Editing an antibody Fv against bacterial ribosomal protein bS16

The chosen site on bS16, a protein of the small ribosomal subunit, poses a mixed chemical problem. A valine-rich strand presents greasy side chains on a polar backbone, and the neighboring loop and helices carry charges of both signs. A binder has to cover the nonpolar surface while supplying partners for the polar groups it takes out of water.

Target sequence: MVRIRLTRTGAKKKPSYRFVVSDKRSPRDGRCLEYIGHYNPMVEPPVVVVDLARADFWIKQGAQPSETVANLLKRARLAAPAEA

Starting Fv: VH: QVQLLESGGKLVKPGGSLRLSCAASGFTFSNYPMIWIRQAPGKGLEWISYISSDGSATIYADSLMGRFTISRDNAKNSLYLQMNSLRTEDTAVYYCARRNMLIITDRGVKPGVLHWGQGTLVTVSS VL: DIVMTQSPLSLPVTPGEPASISCRSSQSVLSVYGLNLLEWYLQKPGQSPQLLIYLASNRASGVPDRFSGSGSGTDFTLKISRVEAEDAGVYYCMQGIQASLTFGGGTKVEIK

Predicted complex (target, then binder):
Amino acid sequence: MVRIRLTRTGAKKKPSYRFVVSDKRSPRDGRCLEYIGHYNPMVEPPVVVVDLARADFWIKQGAQPSETVANLLKRARLAAPAEA
Amino acid sequence: QVQLLESGGKLVKPGGSLRLSCAASGFTFSNYPMIWIRQAPGKGLEWISYISSDGSATIYADSLMGRFTISRDNAKNSLYLQMNSLRTEDTAVYYCARRNMLIITDRGVKPGVLHWGQGTLVTVSS
Amino acid sequence: DIVMTQSPLSLPVTPGEPASISCRSSQSVLSVYGLNLLEWYLQKPGQSPQLLIYLASNRASGVPDRFSGSGSGTDFTLKISRVEAEDAGVYYCMQGIQASLTFGGGTKVEIK
Repeated sequence: MVRIRLTRTGAKKKPSYRFVVSDKRSPRDGRCLEYIGHYNPMVEPPVVVVDLARADFWIKQGAQPSETVANLLKRARLAAPAEA
Repeated sequence: QVQLLESGGKLVKPGGSLRLSCAASGFTFSNYPMIWIRQAPGKGLEWISYISSDGSATIYADSLMGRFTISRDNAKNSLYLQMNSLRTEDTAVYYCARRNMLIITDRGVKPGVLHWGQGTLVTVSS
Repeated sequence: DIVMTQSPLSLPVTPGEPASISCRSSQSVLSVYGLNLLEWYLQKPGQSPQLLIYLASNRASGVPDRFSGSGSGTDFTLKISRVEAEDAGVYYCMQGIQASLTFGGGTKVEIK
């Protein structure tokens, strides 16, 4: 089973994350199938960088996004120009 | 519709305390960082404090000298500013603001702009 | 903190004439993603600030195309090609590249 999750990459008080596509069946060295973006909640403004085409591809292949990833992808897909 | 409504602004004496509230509706409050910004009468805009979406990180303007505390209650969709040791120079309209994420995708860029509340007036006068 | 310097402080304008407002930052507002994190707001009397321009040059939804923004790094300009009566108010630039957001001092646009 393939999953899409956030993997922490930042320091204790400066968390940052990568969007990681991986197989649920225990990769031995923690290698992933693909990195499709990153999320940095501690910069100003908070930033999400994500390849939606790659996320869509993996989801069509049956990948299961975590609750947090699903929320961030929904927000990224609903992004509209700022209101005046 | 996104709405932010500040309340609690009133006249207080120097040295006093006041707690401001900001009620949020029309969006998932727990997904967004929140900010307090103030504007003294006839003056410009001053950022004063930031709180992360889960409340785990807070940042304050140095000009506050530790007198203010930002907090949030995500279950109540509410942002707070506790103001202590108030001074006449704290007289201002206080705005809460939602910090949108900067979202960069293969399909475009969504800006990380502010969504502003209506403001609440705090007057500090002897 | 990044200091944002606006000029002019006051700008009386005849309706139908162009207007130009300058904003300079003490440090670059260009992000590592190649985006200038610079916004323009209009505050009309008795109202909250309203977004006009984001990322230095993009108009917010519902903003007329007579408003345009330009610049990069440390120097930015807001232009109004033909000022209308509803454009009166105080204009602010804001940098969003640091956690301590800072605003320009404001430019009051008055219709003569």

All structures and binding outcomes here are computed estimates, and none has been measured. Numbering is sequential along each chain rather than by an antibody scheme. Binder residues are labeled heavy or light, and unlabeled residues belong to the target.

In the starting model, CDR-H3 runs along the target from E44 to A53, pairing backbone to backbone with P46, V48 and V50. CDR-H1 meets the helix bearing R75, and CDR-L1 reaches H38.

Design 1. The edits are heavy I104G + light Y54N. Heavy I104, in CDR-H3, makes backbone hydrogen bonds with V48 and V50 and rests against V49, while light Y54 is a framework residue with no lasting target contact. Computationally, this binder compares very unfavorably with the starting design. It finds no reliable placement on the target. Glycine plausibly removes nonpolar cover and loosens the paired strand, although the framework edit may contribute.

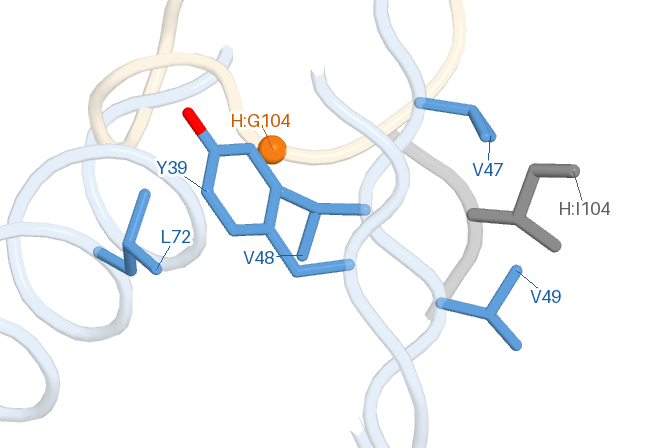
Heavy I104G, laid onto the earlier design's pose near target Y39, V47, V48, V49 and L72, with the old side chain gray, the new one orange and target residues blue. Each close-up shows one of several predicted models, with close polar atoms joined by dashes; only those that persist from model to model count as bonds in the text.

Design 2. The edits are heavy N31D + light I97T + light L101V. Heavy N31, in CDR-H1, lies against R75 and shares a hydrogen bond with it through backbone. In CDR-L3, light I97 grazes E44 and light L101 has no steady contact. With these edits, predicted binding is better, and this becomes the best design so far. Heavy D31 stays against R75 without that hydrogen bond, and the light chain contacts are unchanged. An acid beside arginine is a plausible benefit, but no edit is isolated.

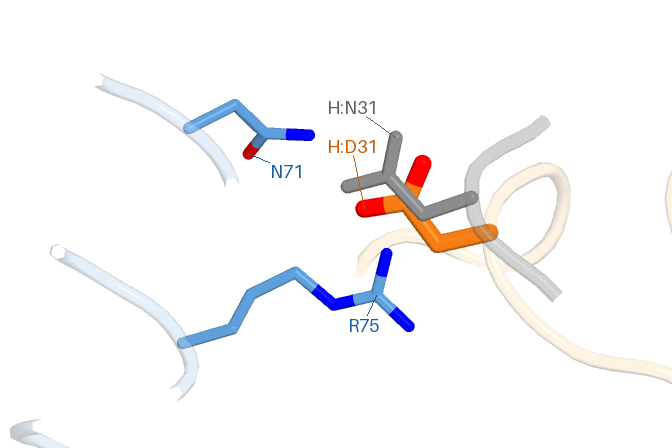
Heavy N31D with target N71 and R75.

Design 3. The edits are heavy L102I + light Y33Q + light G96I. Heavy L102 pairs with the backbone of P46 and V48 and touches V47. Light Y33, in CDR-L1, hydrogen-bonds to H38 and covers H38, V47 and V49, while light G96 brushes E44 and P45. In the model, the combination appears to impair binding greatly. Heavy I102 keeps the pairing but leans on P45 instead of V47, light Q33 retains only V47, and light I96 remains peripheral. Losing the broad aromatic cover is a likely cause, perhaps along with the shifted heavy side chain.

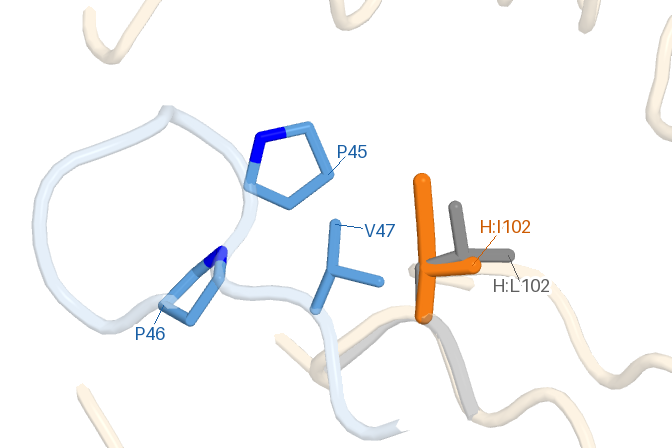
Heavy L102I with target P45, P46 and V47.

Design 4. The edits are heavy A57K + heavy P111G, in CDR-H2 and CDR-H3 respectively. Neither old residue touches the target consistently. Computationally, this binder compares favorably with design 2 and replaces it as the best design so far, carrying the earlier edits forward. Neither new residue makes a steady contact, so the contacts do not explain the gain. Exchanging proline for glycine might let CDR-H3 settle more easily.

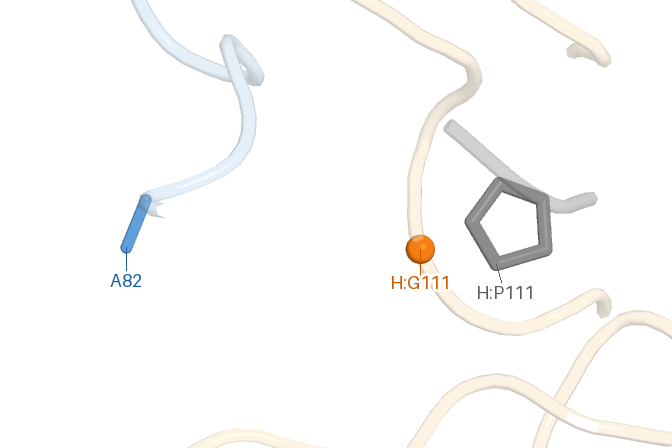
Heavy P111G with target A82.

Design 5. The edits are heavy D106S + light G96N + light A99S. Heavy D106 lies against D51 and L52 and hydrogen-bonds to the backbone of L52 and A53, despite the nearby negative charge of D51. Light G96 and light A99 only skim P45 and E44, respectively. If these edits are made, predicted binding is much poorer. Heavy S106 hydrogen-bonds to D51 but gives up L52 and A53, heavy Y32 loses its hydrogen bond to R75, and the light positions stay marginal. Aspartate probably caps the exposed backbone NH groups at the start of the helix, which may outweigh the repulsion.

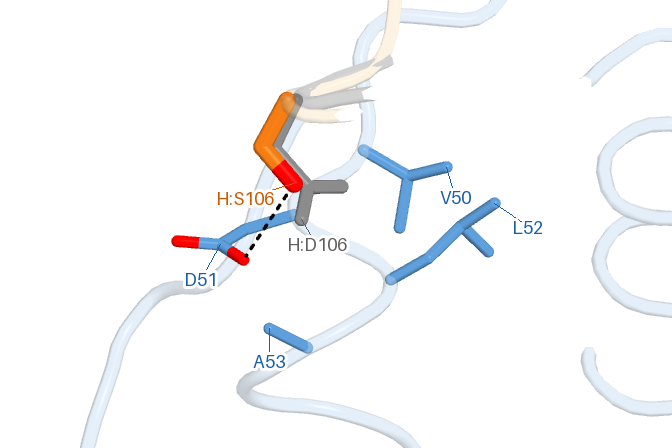
Heavy D106S with target V50, D51, L52 and A53.

Design 6. The edits are heavy Y32F + heavy L102V. Heavy Y32 rests on R75 and hydrogen-bonds to it, while heavy L102 pairs with the strand and touches V47. The edits appear to weaken predicted binding. Heavy F32 still meets R75 but has no hydroxyl for the bond. Heavy V102 keeps the backbone pairing and, like isoleucine in design 3, misses V47. Leucine's shape may suit that contact better than a beta-branched side chain, though either edit could be responsible.

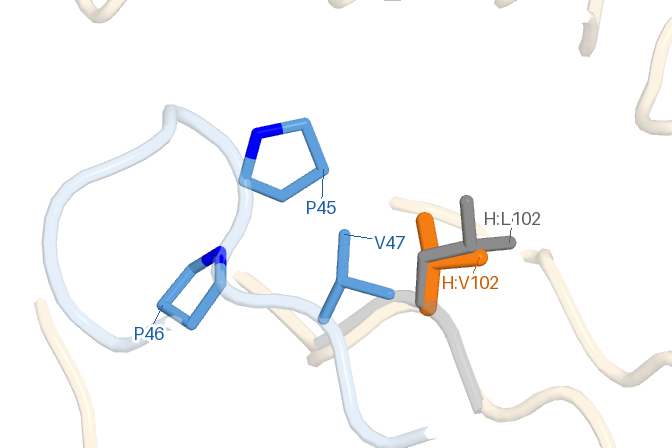
Heavy L102V with target P45, P46 and V47.

Design 7. The edits are heavy I104V + heavy T105I + light Y33T. Heavy I104 pairs with V48 and V50 and touches V49, heavy T105 sits against L52, and light Y33 covers H38, V47 and V49. Computationally, this binder falls far behind the best design so far. No trustworthy complex emerges, so new contacts cannot be assigned. Shrinking both side chains that meet V49 may undermine the strand's packing, and the larger heavy I105 may add to the problem.

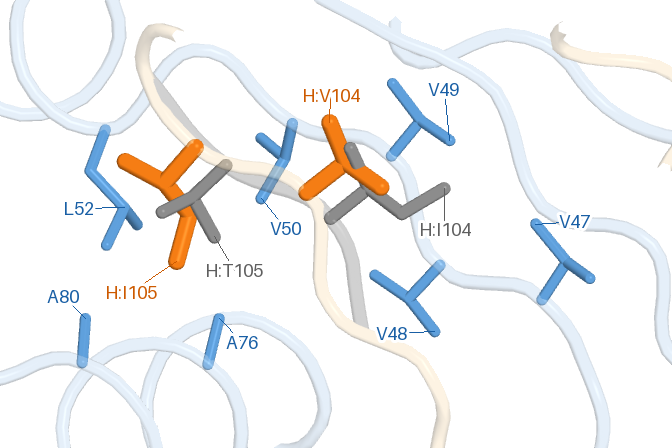
Heavy I104V + heavy T105I with target V47, V48, V49, V50, L52, A76 and A80.

Design 8. The edits are heavy K110I + light L37F. Heavy K110, in CDR-H3, lies across A79 and A80, and light L37, in CDR-L1, touches P45. With these edits, binding is expected to be poorer. Heavy I110 shifts to L78 and A79, and light F37 remains on P45. Some packing is gained elsewhere, but the heavy D31 salt bridge to R75, the light Y33 hydrogen bond to H38 and the heavy M101 contact with V48 disappear. The replacements may disturb their neighbors more than their nonpolar surface helps.

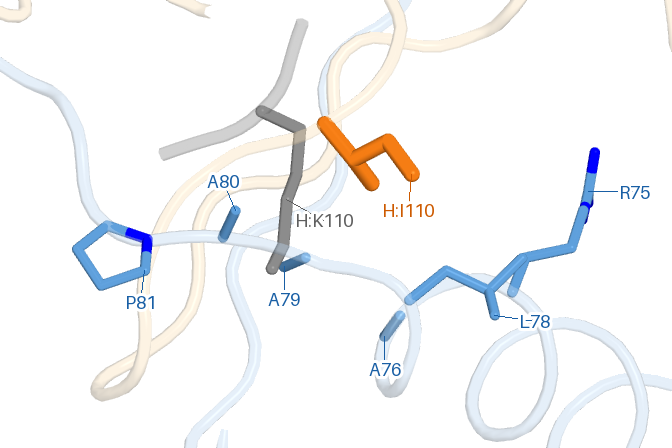
Heavy K110I with target R75, A76, L78, A79, A80 and P81.

Design 9. The edits are heavy D106M + heavy R107T. Heavy D106 bonds to the backbone of L52 and A53, and heavy R107 lies on L52 and forms a salt bridge with D56. The pair appears to cause a large drop in modelled binding. Heavy M106 merely touches D51, heavy T107 loses steady contact, and heavy K110 leaves A79. The loop probably suffers from losing its polar attachments to this helix.

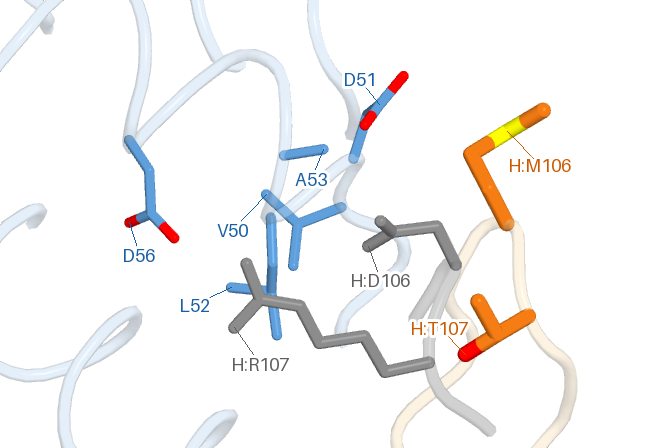
Heavy D106M + heavy R107T with target V50, D51, L52, A53 and D56.

Design 10. The edits are heavy T105R + heavy G108F. Heavy T105 touches L52, and heavy G108 is barely within reach of P81. Computationally, this binder compares very poorly with the best design so far. Heavy R105 meets V50 and L52 and hydrogen-bonds to the backbone of A76, while heavy F108 finds no stable partner. Heavy D31 loses its salt bridge to R75, and heavy Y32 its hydrogen bond. The added bulk may distort the loop enough to outweigh the new contacts.

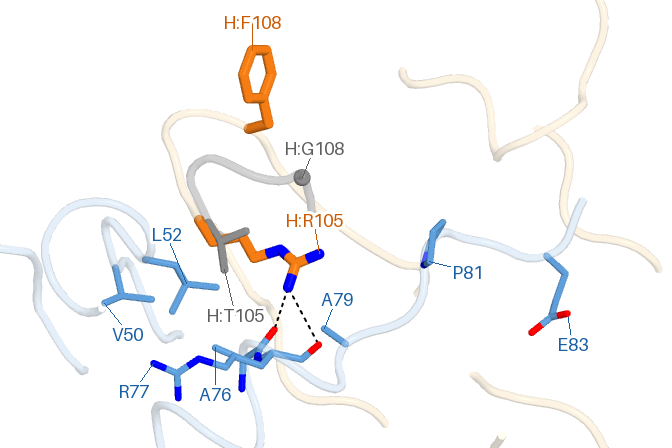
Heavy T105R + heavy G108F with target V50, L52, A76, R77, A79, P81 and E83.

Design 11. The edits are heavy I104V + heavy T105F. The old residues rest on V49 and L52, respectively, with heavy I104 also paired to the strand. If these edits are made, predicted binding is far weaker. Heavy V104 preserves the contacts of isoleucine, and heavy F105 reaches L52, A80 and P81. However, heavy R107 loses L52 and its D56 salt bridge, and heavy M101 leaves Y39. Crowding at heavy 105 would fit designs 7 and 10 as well, but a cost from valine cannot be excluded.

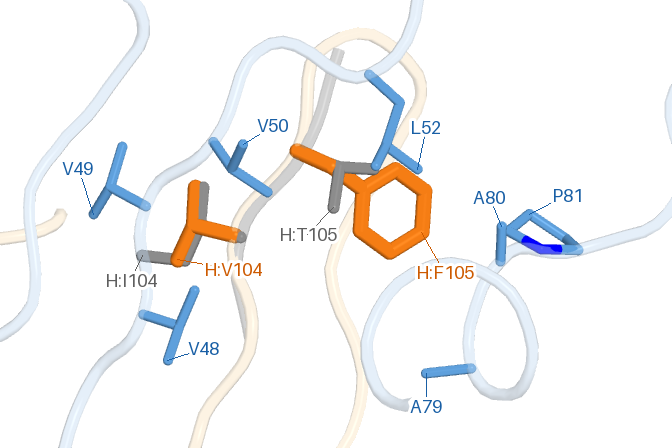
Heavy I104V + heavy T105F with target V48, V49, V50, L52, A79, A80 and P81.

Design 12. The edits are heavy Y50L + heavy G108A. Heavy Y50, in CDR-H2, touches and hydrogen-bonds to E44, while heavy G108 grazes P81. The edits appear to impair computed binding. Heavy L50 no longer holds the target, and heavy A108 picks up A80. The heavy D31 salt bridge and heavy Y32 hydrogen bond to R75 also lapse. Leucine lacks the reach and hydroxyl that suit a glutamate, which plausibly explains part of the loss.

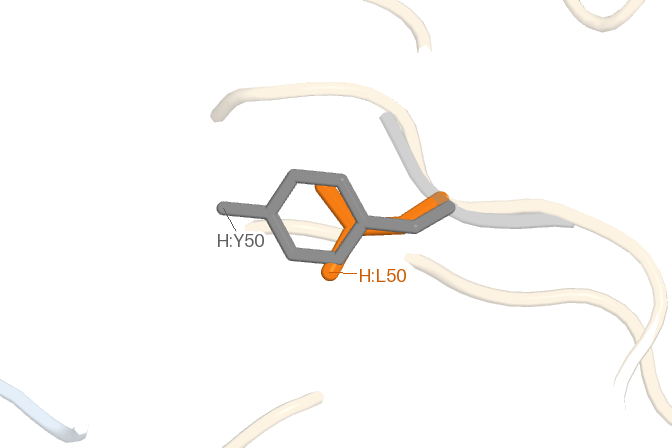
Heavy Y50L, with the old binder laid onto the new pose and no target residue near enough to draw.

Design 13. The edits are heavy M101Y + light G96Y. Heavy M101, in CDR-H3, nestles among Y39, P46, V48 and R75, and light G96 skims P45. Computationally, this binder is comparable to the best design so far, which is retained. Heavy Y101 keeps Y39, P46 and R75 but not V48, while light Y96 and heavy L102 now rest on P45. Heavy Y32 loses its hydrogen bond to R75. Gains and losses may cancel, and these positions seem able to hold aromatic rings, at least together.

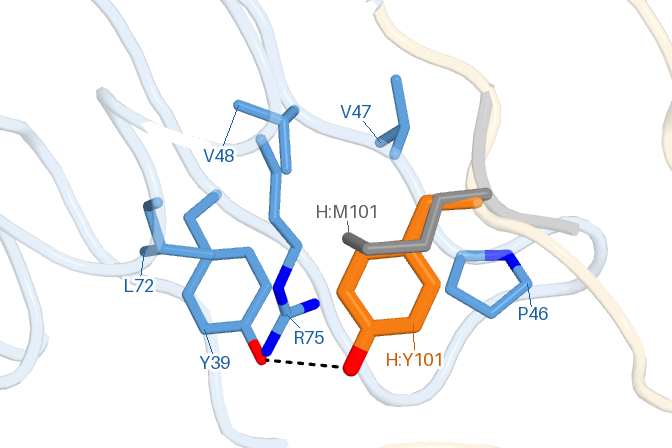
Heavy M101Y with target Y39, P46, V47, V48, L72 and R75.

Design 14. The edits are heavy Y32P + heavy D106L. Heavy Y32 packs and hydrogen-bonds against R75, and heavy D106 engages the backbone of L52 and A53. With these edits, binding is predicted to be poorer. Heavy P32 has no lasting contact, heavy L106 touches only D51, and heavy R107 lets go of L52 and D56. Leucine cannot cap a helix with its side chain, and the modest packing gained along the strand probably fails to compensate.

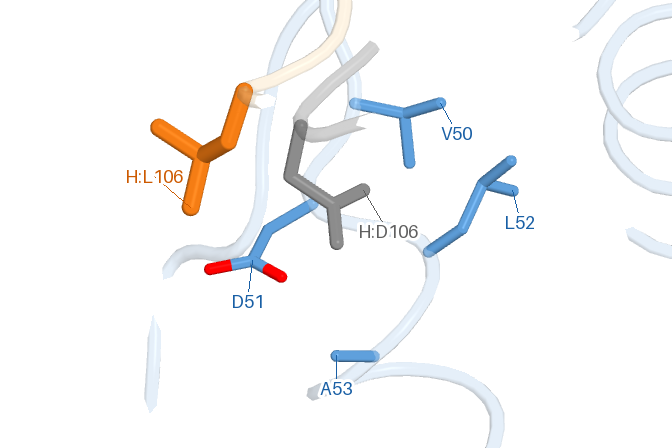
Heavy D106L with target V50, D51, L52 and A53.

Design 15. The edits are heavy N100W + heavy D106M. Heavy N100, in CDR-H3, lightly contacts P45 and P46, and heavy D106 bonds to the start of the L52 helix. The pair appears to reduce predicted binding sharply. Heavy W100 adds no firm contact, and heavy M106 again keeps only D51. Heavy R107 leaves L52, heavy M101 leaves Y39, and heavy Y32 loses its R75 hydrogen bond. The missing helix cap is the likely common factor with designs 5, 9 and 14, although each includes other edits.

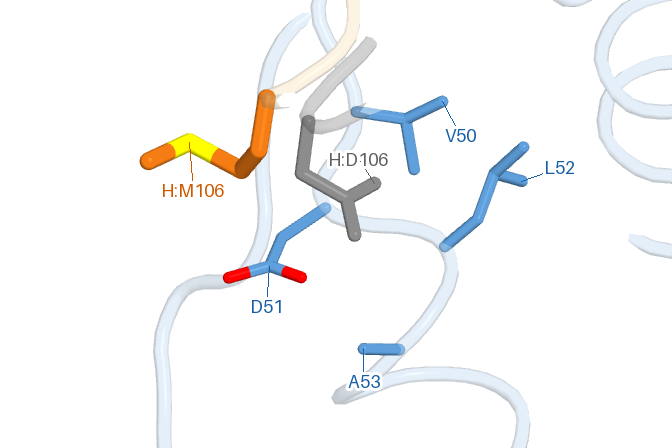
Heavy D106M with target V50, D51, L52 and A53.

The best design overall is design 4, which has a confidently modelled interface and is predicted to bind better than the start. It carries heavy N31D + A57K + P111G and light I97T + L101V.

Final Fv: VH: QVQLLESGGKLVKPGGSLRLSCAASGFTFSDYPMIWIRQAPGKGLEWISYISSDGSKTIYADSLMGRFTISRDNAKNSLYLQMNSLRTEDTAVYYCARRNMLIITDRGVKGGVLHWGQGTLVTVSS VL: DIVMTQSPLSLPVTPGEPASISCRSSQSVLSVYGLNLLEWYLQKPGQSPQLLIYLASNRASGVPDRFSGSGSGTDFTLKISRVEAEDAGVYYCMQGTQASVTFGGGTKVEIK

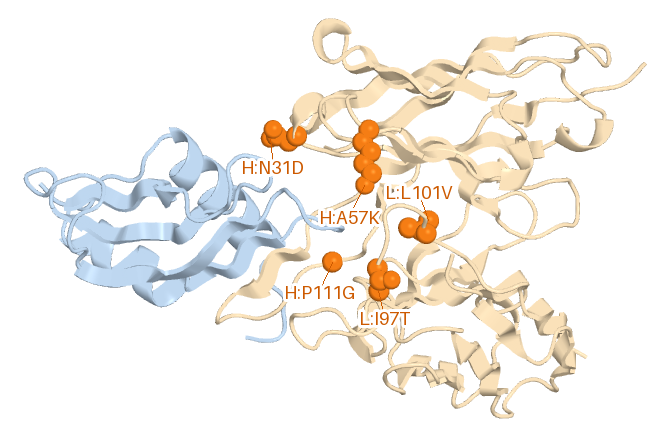
The final complex, with the target pale blue, the binder pale orange and side chains that differ from the start as orange spheres.

The predictions favor a binder that extends the target's strand, pairing with P46, V48 and V50 while heavy L102 and heavy I104 cover V47 and V49. Light Y33 adds an aromatic face over those valines and a hydrogen bond to H38. Heavy 101 supplies a large side chain between Y39 and R75, with methionine or, alongside light G96Y, tyrosine.

Around this core, the predictions favor matched polar partners. The L52 helix takes a compact heavy T105, a capping heavy D106 and heavy R107 reaching D56. E44 takes the hydroxyl of heavy Y50 and the charge of heavy R99. R75 takes heavy D31 and heavy Y32, although those bonds vary between models.

The changes to avoid are shrinking the side chains over the strand, enlarging heavy 105, replacing heavy D106 merely because D51 is nearby, and trading polar partners for nonpolar bulk. These preferences are inferred from combined edits, and the predicted gains come from designs that leave the strand-pairing residues intact.